User: The target is a cyanobacterial VapC family toxin from a type II toxin-antitoxin system: MVIHPTFTNDAEKAKLIEMTKDAIVVAPASIDWEVGNAFSAMLKRSRIDLQQAIEAIEVYQEIPLEIVEIDLKEAVRLAAKFNIYAYDAYILQCAIEHRLPLISLDKNLVEIAKREGIQVIEVEPS

The starting minibinder is: MRRRKRRSRSFSFFSLFLLAEVFFKLKVIVAIKGVTPELEKELKKKAKEALKELKSEGLSSEEKSEFLAIVIFFFIQREEQ

Predicted starting complex, target first:
């Protein structure tokens, strides 16, 4: 295991929990379908077995998500404007329509979000 | 290998890593409601620290997935009810 446990300090964890108390991840209604599709693809490729998929889905179901509506016509306009696929446009429209900051390592999505005036929480290597 | 019963917000690293890989590919962690300047600063700090520890080996798909898992971990850990 090469993952550094930067979040395992009990005092630091308690501080992070308090700082995130009023924060929630917001996603479009399609998220369940996309997550299910991703696990189905992994199963078809024998990347994981069924028990592994179920356990990971249980983790997913513990994430506090606020499911919101998006204006489909506006999402399609974004897809055409930036030549991006539908799910990328749904995520972008979600952030725009609900005036929410975006977290992403996808450089193309980050660039589009900045052009649309969306606050982006990004990390740059130092 | 005996599996321990899952407790409130205690998840295996494999399950969390797998879900983070899915979220990375789907770009699911897109919008966060209730982000304060203090939270934003702390998220950037922790992500930067994690990336710095991985820098000597270069950035791979796995390293990006681990970074996203750190972000998800912030939100999973606060759910206590």
């Amino acid at each position: 295991m090469v993952i550094h446990p930067t979040f395992t300090n009990d005092a630091e964890k308690a501080k992070l929990i308090e700082m995130t108390k009023d924060a929630i991840v917001v996603a479009p209604a399609s998220i369940d379908w996309e997550v299910g599709n991703a696990f189905s693809a992994m199963l078809k490729r024998s990347r994981i077995d069924l028990q592994q998929a179920i356990e990971a889905i249980e983790v997913y179901q513990e994430i506090p998500l606020e499911i919101v509506e998006i204006d489909l016509k506006e999402a399609v306009r974004l897809a055409a404007k930036f030549n991006i696929y539908a799910y990328d446009a749904y995520i972008l429209q979600c952030a725009i329509e609900h005036r929410l900051p975006l977290i992403s390592l996808d450089k193309n999505l980050v660039e589009i979000a900045k052009r649309e005036g969306i606050q982006v929480i990004e990390v740059e290597p130092s | 290998m005996r599996r321990r019963k899952r407790r409130s917000r205690s998840f295996s690293f494999f399950s969390l890593f797998l879900l983070a890989e899915v979220f990375f590919k789907l770009k699911v962690i897109v919008a966060i409601k209730g982000v304060t300047p203090e939270l934003e600063k702390e998220l950037k700090k922790k992500a930067k620290e994690a990336l710095k520890e991985l820098k000597s080996e270069g950035l791979s798909s796995e390293e990006k997935s681990e970074f996203l898992a750190i972000v998800i971990f912030f939100f999973i850990q606060r759910e206590e009810q």

Where is the site?

Model: It spans the target's N-terminal stretch, helices bearing Phe39 and Val59, and strands bearing Val25 and Ile103. The starting binder has no reliable pose there. Every structure and change in binding described here is computed rather than measured.

User: Tell me if L26F/E66Q, in the binder's first and third helices, compromises binding.

Model: Neither original residue has dependable contacts, and predicted binding stays about the same. Phe26 rests on target Ala38, while Gln66 finds no steady partner. The start remains the running best.

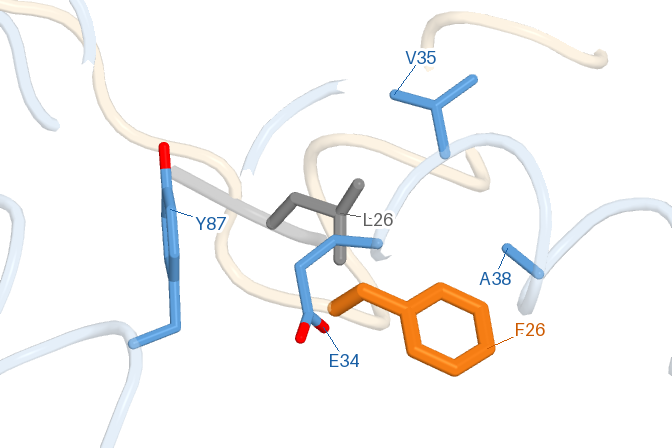
L26F near target Glu34, Val35 and Ala38, with the old side chain gray, the new one orange and target residues blue. These views use one predicted model apiece and draw its polar contacts as dashes; some don't hold up in repeat predictions, and the text doesn't count them.

User: Does K48R, in the second helix, make the binder less effective?

Model: Lys48 has no established contacts, and the mutant is predicted to be about equally effective. Exchanging positive side chains leaves the pose unresolved, so it is dropped.

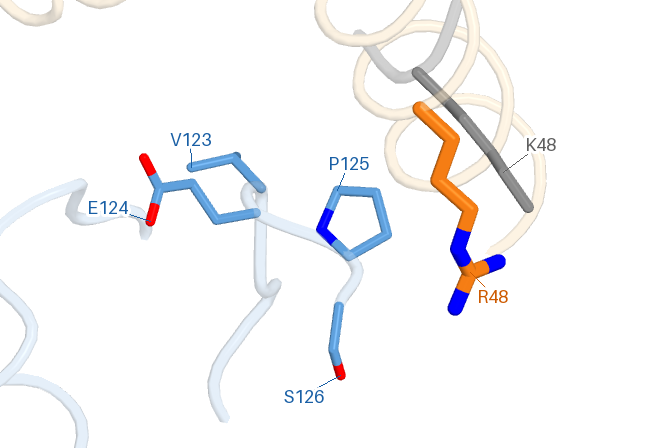
K48R near target Val123, Glu124 and Pro125.

User: Does I29S/S65E/E66A leave binding unchanged? Ile29 is in the binder's strand, the others in its third helix, all without defined contacts.

Model: No, predicted binding goes up, making this the running best. A pose emerges in which Ser29 hydrogen-bonds to target Ser104 and, through its backbone, Tyr87, while touching Ile91. Glu65 and Ala66 make no steady contact. The small hydroxyl group may help seat the strand, though the substitutions aren't tested separately.

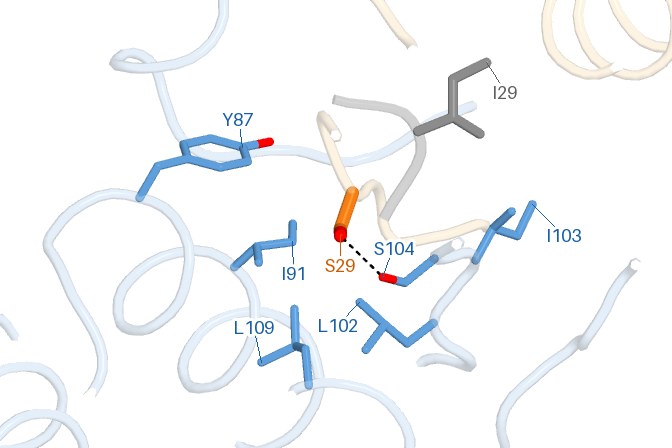
I29S, with the old binder overlaid on the new pose, near target Tyr87, Ile91 and Ser104.

User: Tell me if R4Q/F13Y compromises binding. Loop residue Arg4 forms a salt bridge with target Asp32 and contacts Tyr60, Gln61 and Leu65; Phe13, in the first helix, grazes target His4.

Model: No, predicted binding is intact. Gln4 loses those contacts and Tyr13 only brushes target Met1, suggesting that Arg4's salt bridge is dispensable. The running best stands.

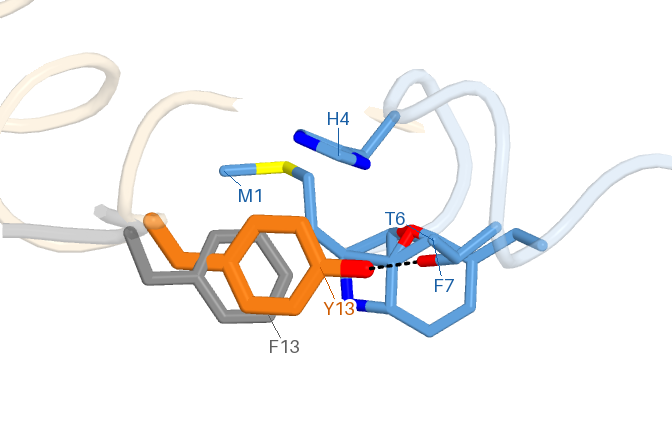
F13Y near target Met1, His4 and Phe7.

User: Does A31R/I32A/F73H make it less effective? Strand residues Ala31 and Ile32 pair backbones with target Val26 and Pro101, and touch Leu100 and Ile103 respectively. Phe73, in the third helix, has no steady partner.

Model: Yes, it is predicted to be far less effective, and is discarded. No reliable pose remains. Adding charge and removing bulk along a hydrophobic strand could both hurt, but the blame can't be divided.

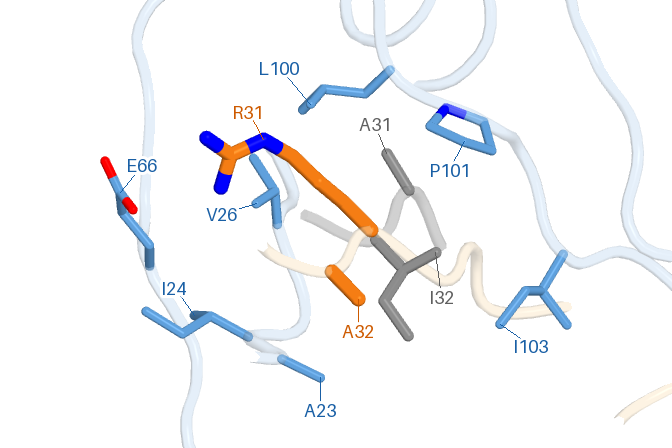
A31R and I32A, overlaid on the earlier pose, near target Val26, Leu100, Pro101 and Ile103.

User: Does R3L/A31L/K46E leave binding unchanged? Loop residue Arg3 grazes target Ile24 and Leu65, Ala31 lies on target Val26 and Leu100, and second-helix Lys46 contacts target Phe7 and Glu12.

Model: Yes, essentially unchanged in the prediction, so it isn't kept. The pose shifts: Leu3 disengages, Glu46 hydrogen-bonds to target His4, and Leu31 keeps its backbone pairing while reaching target Ile91, Cys94, Ala95 and Leu102. Position 31 apparently has room for a larger hydrophobic group.

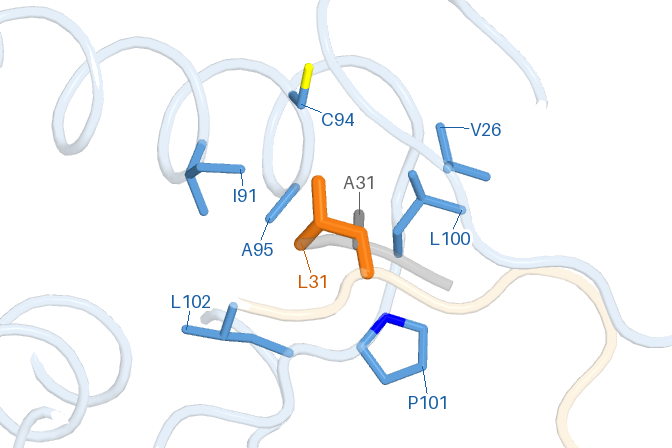
A31L near target Val26, Ile91, Cys94 and Leu102.

User: Tell me if the loop substitutions R2Q/I76V compromise binding. Arg2 pairs backbones with target Ile67, and Ile76 brushes target Ile63.

Model: No, predicted binding holds level. Neither new residue makes steady contact, so the old contacts probably matter little. The running best stays.

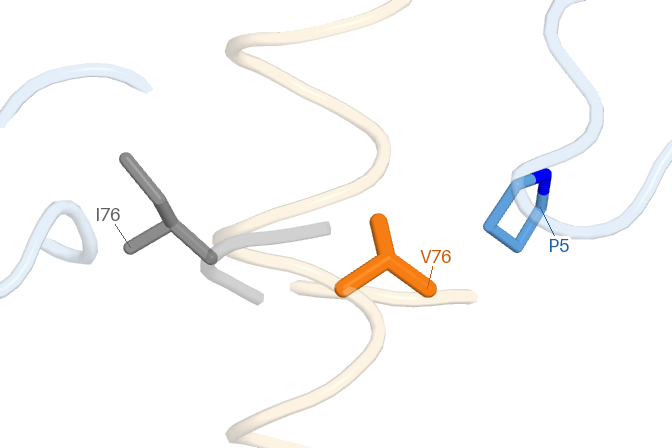
I76V, with the old binder overlaid on the new pose, near target Pro5.

User: Does S15A/A69L make it less effective? First-helix Ser15 skims target Glu55, Ala56 and Val59; third-helix Ala69 has no steady partner.

Model: No, it is predicted to be more effective, and becomes the running best. In a shifted pose, Ala15 packs against target Glu55, and Leu69 against target Ile103, Leu105 and Val123. Leucine plausibly covers a hydrophobic patch beyond alanine's reach, while Ala15 may also steady its helix.

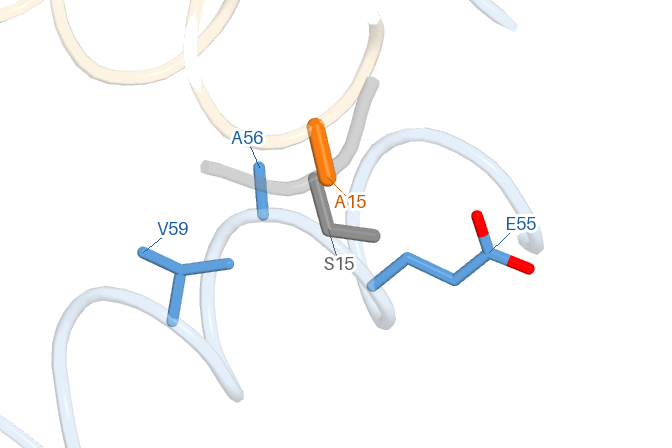
S15A near target Glu55, Ala56 and Val59.

User: Does L19A/K25R, in the first helix, leave binding unchanged? Leu19 sits against target Val59 and Tyr60, and Lys25 is near the like-charged target Arg45.

Model: No, predicted binding falls sharply, and the mutant is dropped. Its pose is no longer reliable. Lost hydrophobic packing at 19 is a likely cause, though Arg25 may contribute.

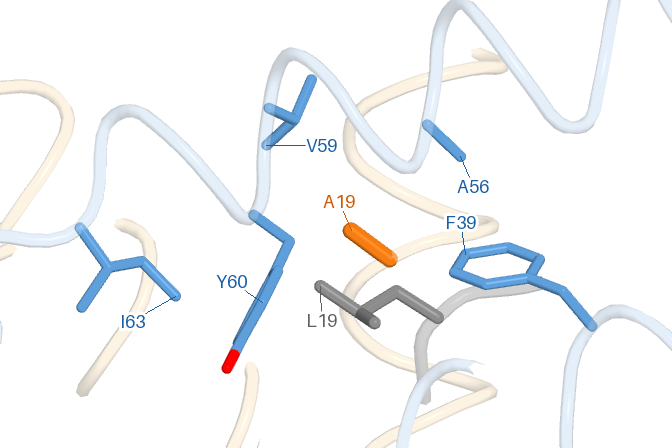
L19A near target Phe39, Val59 and Tyr60.

User: Tell me if I32L compromises binding. Ile32 pairs backbones with target Pro101 and rests on Ile103.

Model: It doesn't; it strengthens predicted binding and is carried forward. Leu32 retains both contacts and adds target Val25 and Ile121. Branching farther from the backbone seems to fit this hydrophobic surface better.

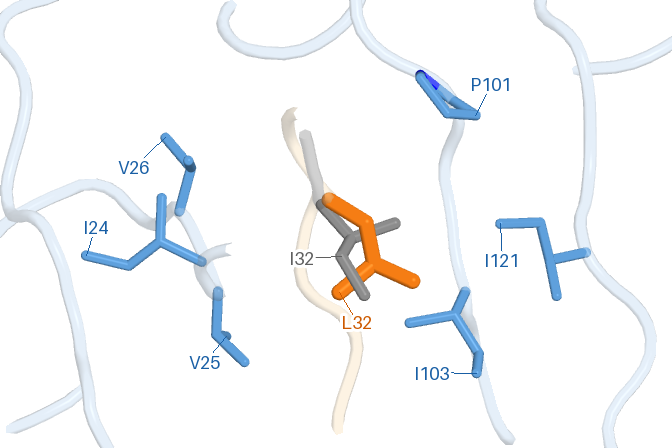
I32L near target Val25, Pro101, Ile103 and Ile121.

User: Does R6I/A66L make it less effective? Loop residue Arg6 has no steady partner, and Ala66 grazes target Leu105.

Model: Yes, far less effective by prediction, so it is set aside. Ile6 brushes target Glu62 and Leu66 makes no steady contact. The pose shifts, and binder Arg9 loses its salt bridge to target Glu62. The substituted residues' own contacts don't explain the drop.

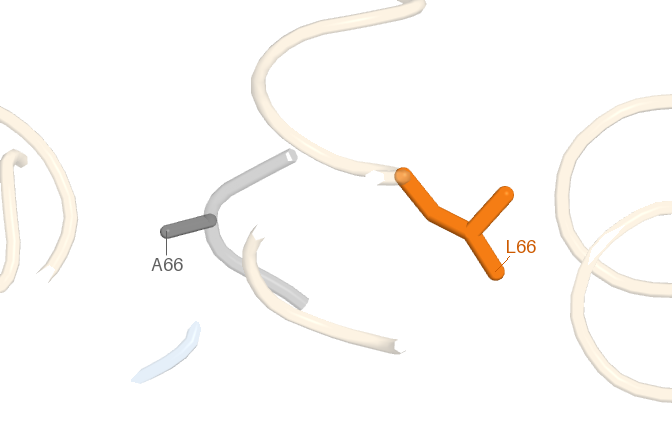
A66L, with the old binder overlaid on the new pose and no target residue near enough to draw.

User: Does L19F leave binding unchanged? Leu19 still sits against target Val59 and Tyr60.

Model: No, predicted binding goes down steeply, and Leu19 stays. Phe19 adds target Ile63, but the pose shifts: binder Phe23 loses that same partner, and binder Val28 loses its backbone bond to target Leu105. Given the alanine mutant too, this spot appears to need leucine's intermediate size.

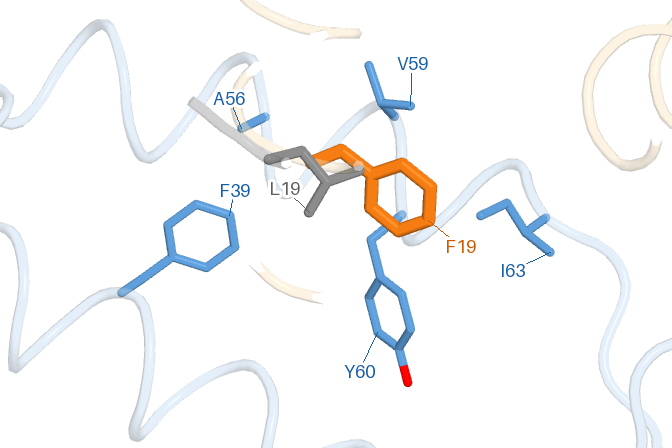
L19F near target Val59, Tyr60 and Ile63.

User: Tell me if F73L/E79L compromises binding. Phe73 now touches target Val25, Ile63 and Ile103; Glu79, in the tail, has no steady partner.

Model: It doesn't; predicted binding improves, and both are kept. Leu73 retains target Val25 and Ile63, while Leu79 settles among target Pro5, Phe7, Leu16 and Ile17. That hydrophobic cluster probably suits leucine better than glutamate, although Leu73 may share the credit.

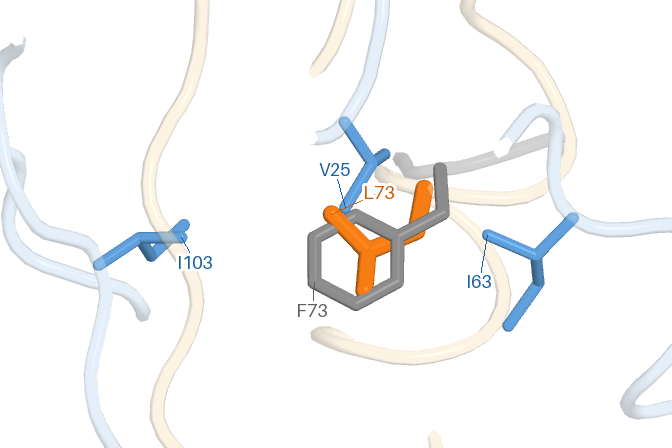
F73L near target Val25, Ile63 and Ile103.

User: Does M1Q/F74L make it less effective? The binder's Met1 has no steady partner, and third-helix Phe74 touches target Ile3 and Glu62.

Model: No, the prediction is more effective, giving a new running best. Gln1 stays free, while Leu74 packs against target Val59, Glu62 and Ile63. A better fit at 74 is the likelier explanation, though it isn't isolated.

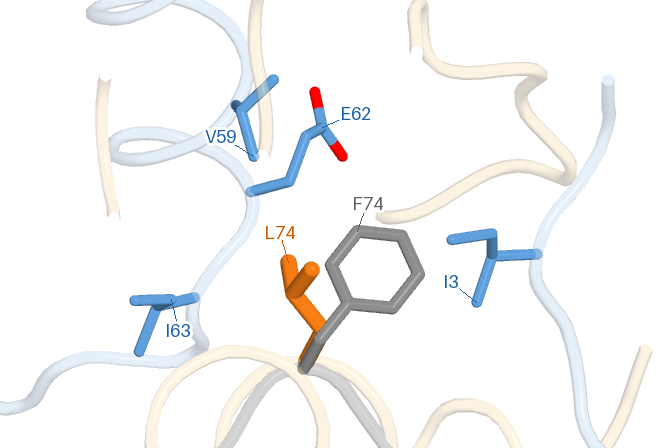
F74L near target Ile3, Val59, Glu62 and Ile63.

User: Does Q1R/L74I leave binding unchanged? Gln1 is free, and Leu74 has the contacts just described.

Model: No, predicted binding drops greatly, so neither is kept. Arg1 is also free, but Ile74 only grazes target Val59 and Ile63, and binder Phe11 loses its backbone bond to target Met1. Isoleucine's branch near the backbone may fit poorly in this helix.

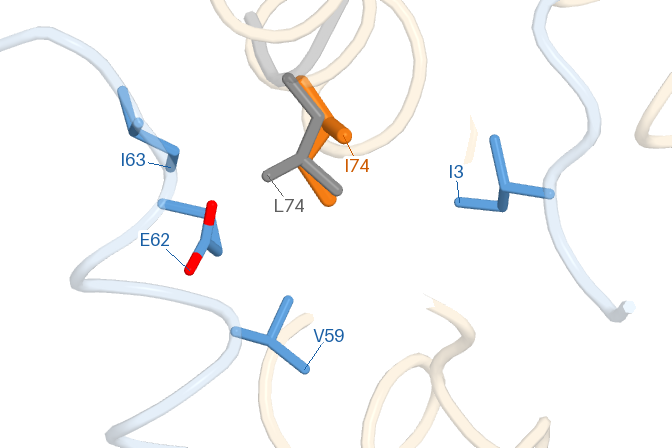
L74I near target Val59, Glu62 and Ile63.

User: Tell me if F23L/L74K compromises binding. First-helix Phe23 rests on target Tyr60 and Ile63, and Leu74 on target Val59, Glu62 and Ile63.

Model: Yes, predicted binding is severely compromised, and the running best stands. Leu23 merely brushes target Leu105, and Lys74 finds no steady partner, not even target Glu62. Both give up packing around target Ile63, so either could be responsible.

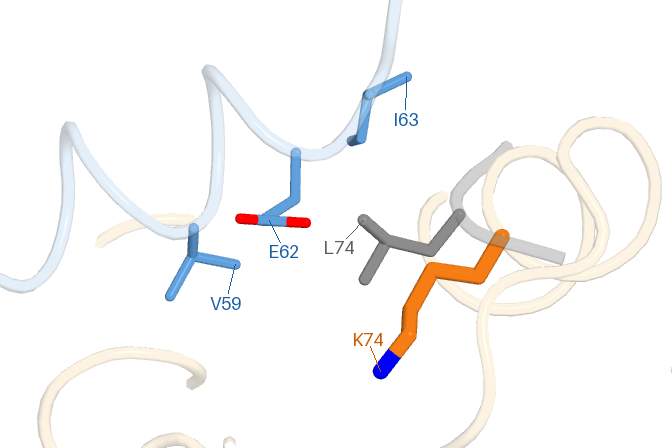
L74K near target Val59, Glu62 and Ile63.

User: Does R4Y/L32M make it less effective? Arg4 now hydrogen-bonds to target Gln61's backbone; Leu32 pairs with target Pro101 and touches Val25 and Ile103.

Model: Yes, it is predicted to be less effective, and is dropped. Tyr4 moves onto target Pro64. Met32 keeps the backbone pairing but trades target Val25 for Ile121. Since position 4 tolerated an earlier change, methionine's looser fit is the more plausible cause.

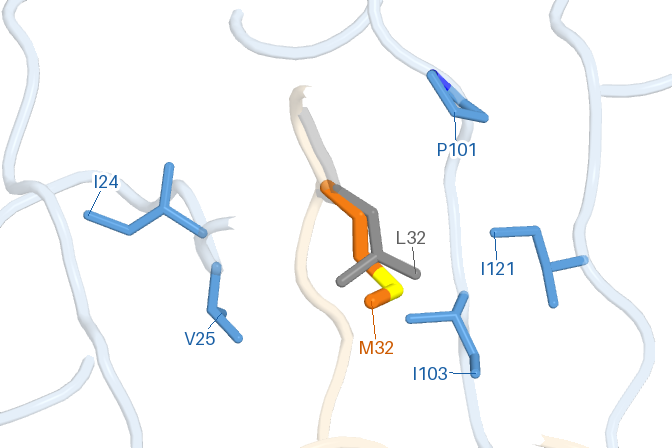
L32M near target Val25, Pro101, Ile103 and Ile121.

User: Does L39V/L73I leave binding unchanged? Second-helix Leu39 lies on target Met19 and Thr20, and Leu73 on target Val25 and Ile63.

Model: No, predicted binding goes far down, and the mutant is rejected. Ile73 keeps its partners, but Val39 loses target Thr20, and binder Glu38 loses target Lys15 and Met19. Valine's shorter reach, or branching near the backbone in either helix, may be responsible.

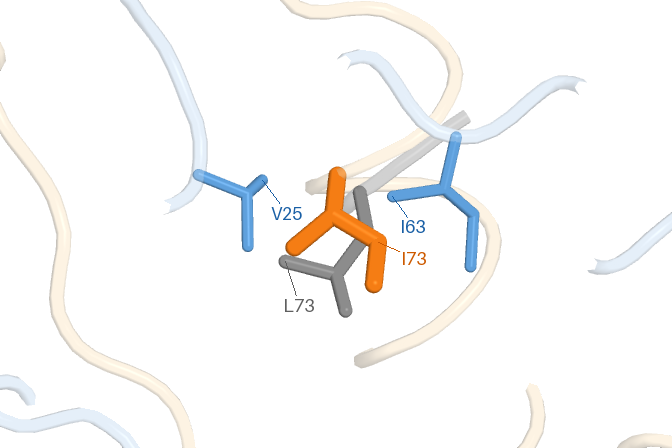
L73I near target Val25 and Ile63.

User: Which design is best overall?

Model: The one combining M1Q/S15A/I29S/I32L/S65E/E66A/A69L/F73L/F74L/E79L, with a confident modelled interface and far better predicted binding than the start: QRRRKRRSRSFSFFALFLLAEVFFKLKVSVALKGVTPELEKELKKKAKEALKELKSEGLSSEEKEAFLLIVILLFIQRLEQ

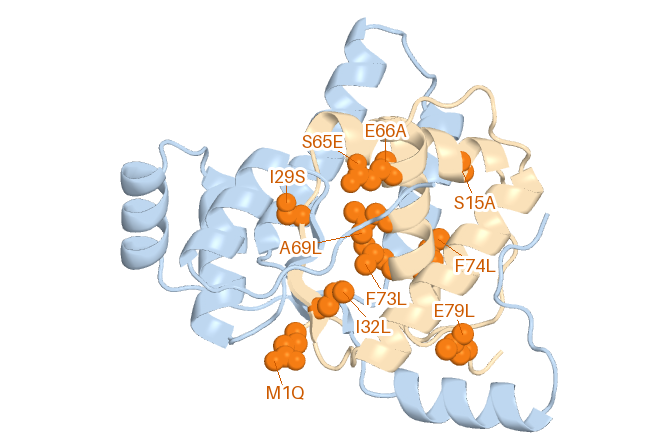
The final complex, with the target pale blue, the binder pale orange and side chains differing from the start as orange spheres.

User: What does this target want from a binder?

Model: The predictions favor a strand at binder positions 28 to 33 that pairs backbones with the target's strands, with serine at 29 near target Ser104, an uncharged hydrophobic residue at 31, and leucine at 32 against target Val25 and Ile103.

Around it, they favor closely fitted hydrophobic side chains. Binder Leu19, Phe23, Leu73 and Leu74 cover the surface around target Val59, Tyr60 and Ile63. Binder Leu69 meets target Ile103 and Leu105, while binder Leu39 and Leu79 cover the region around target Thr20. The evidence is cleanest at 19 and 32, where substitutions are tested alone.

They disfavor enlarging position 19 and, less certainly, shrinking 19, 23 or 32, placing charge at 31 or 74, and replacing helical leucines with isoleucine or valine. Extra contacts seem of little use when they displace the rest of the interface.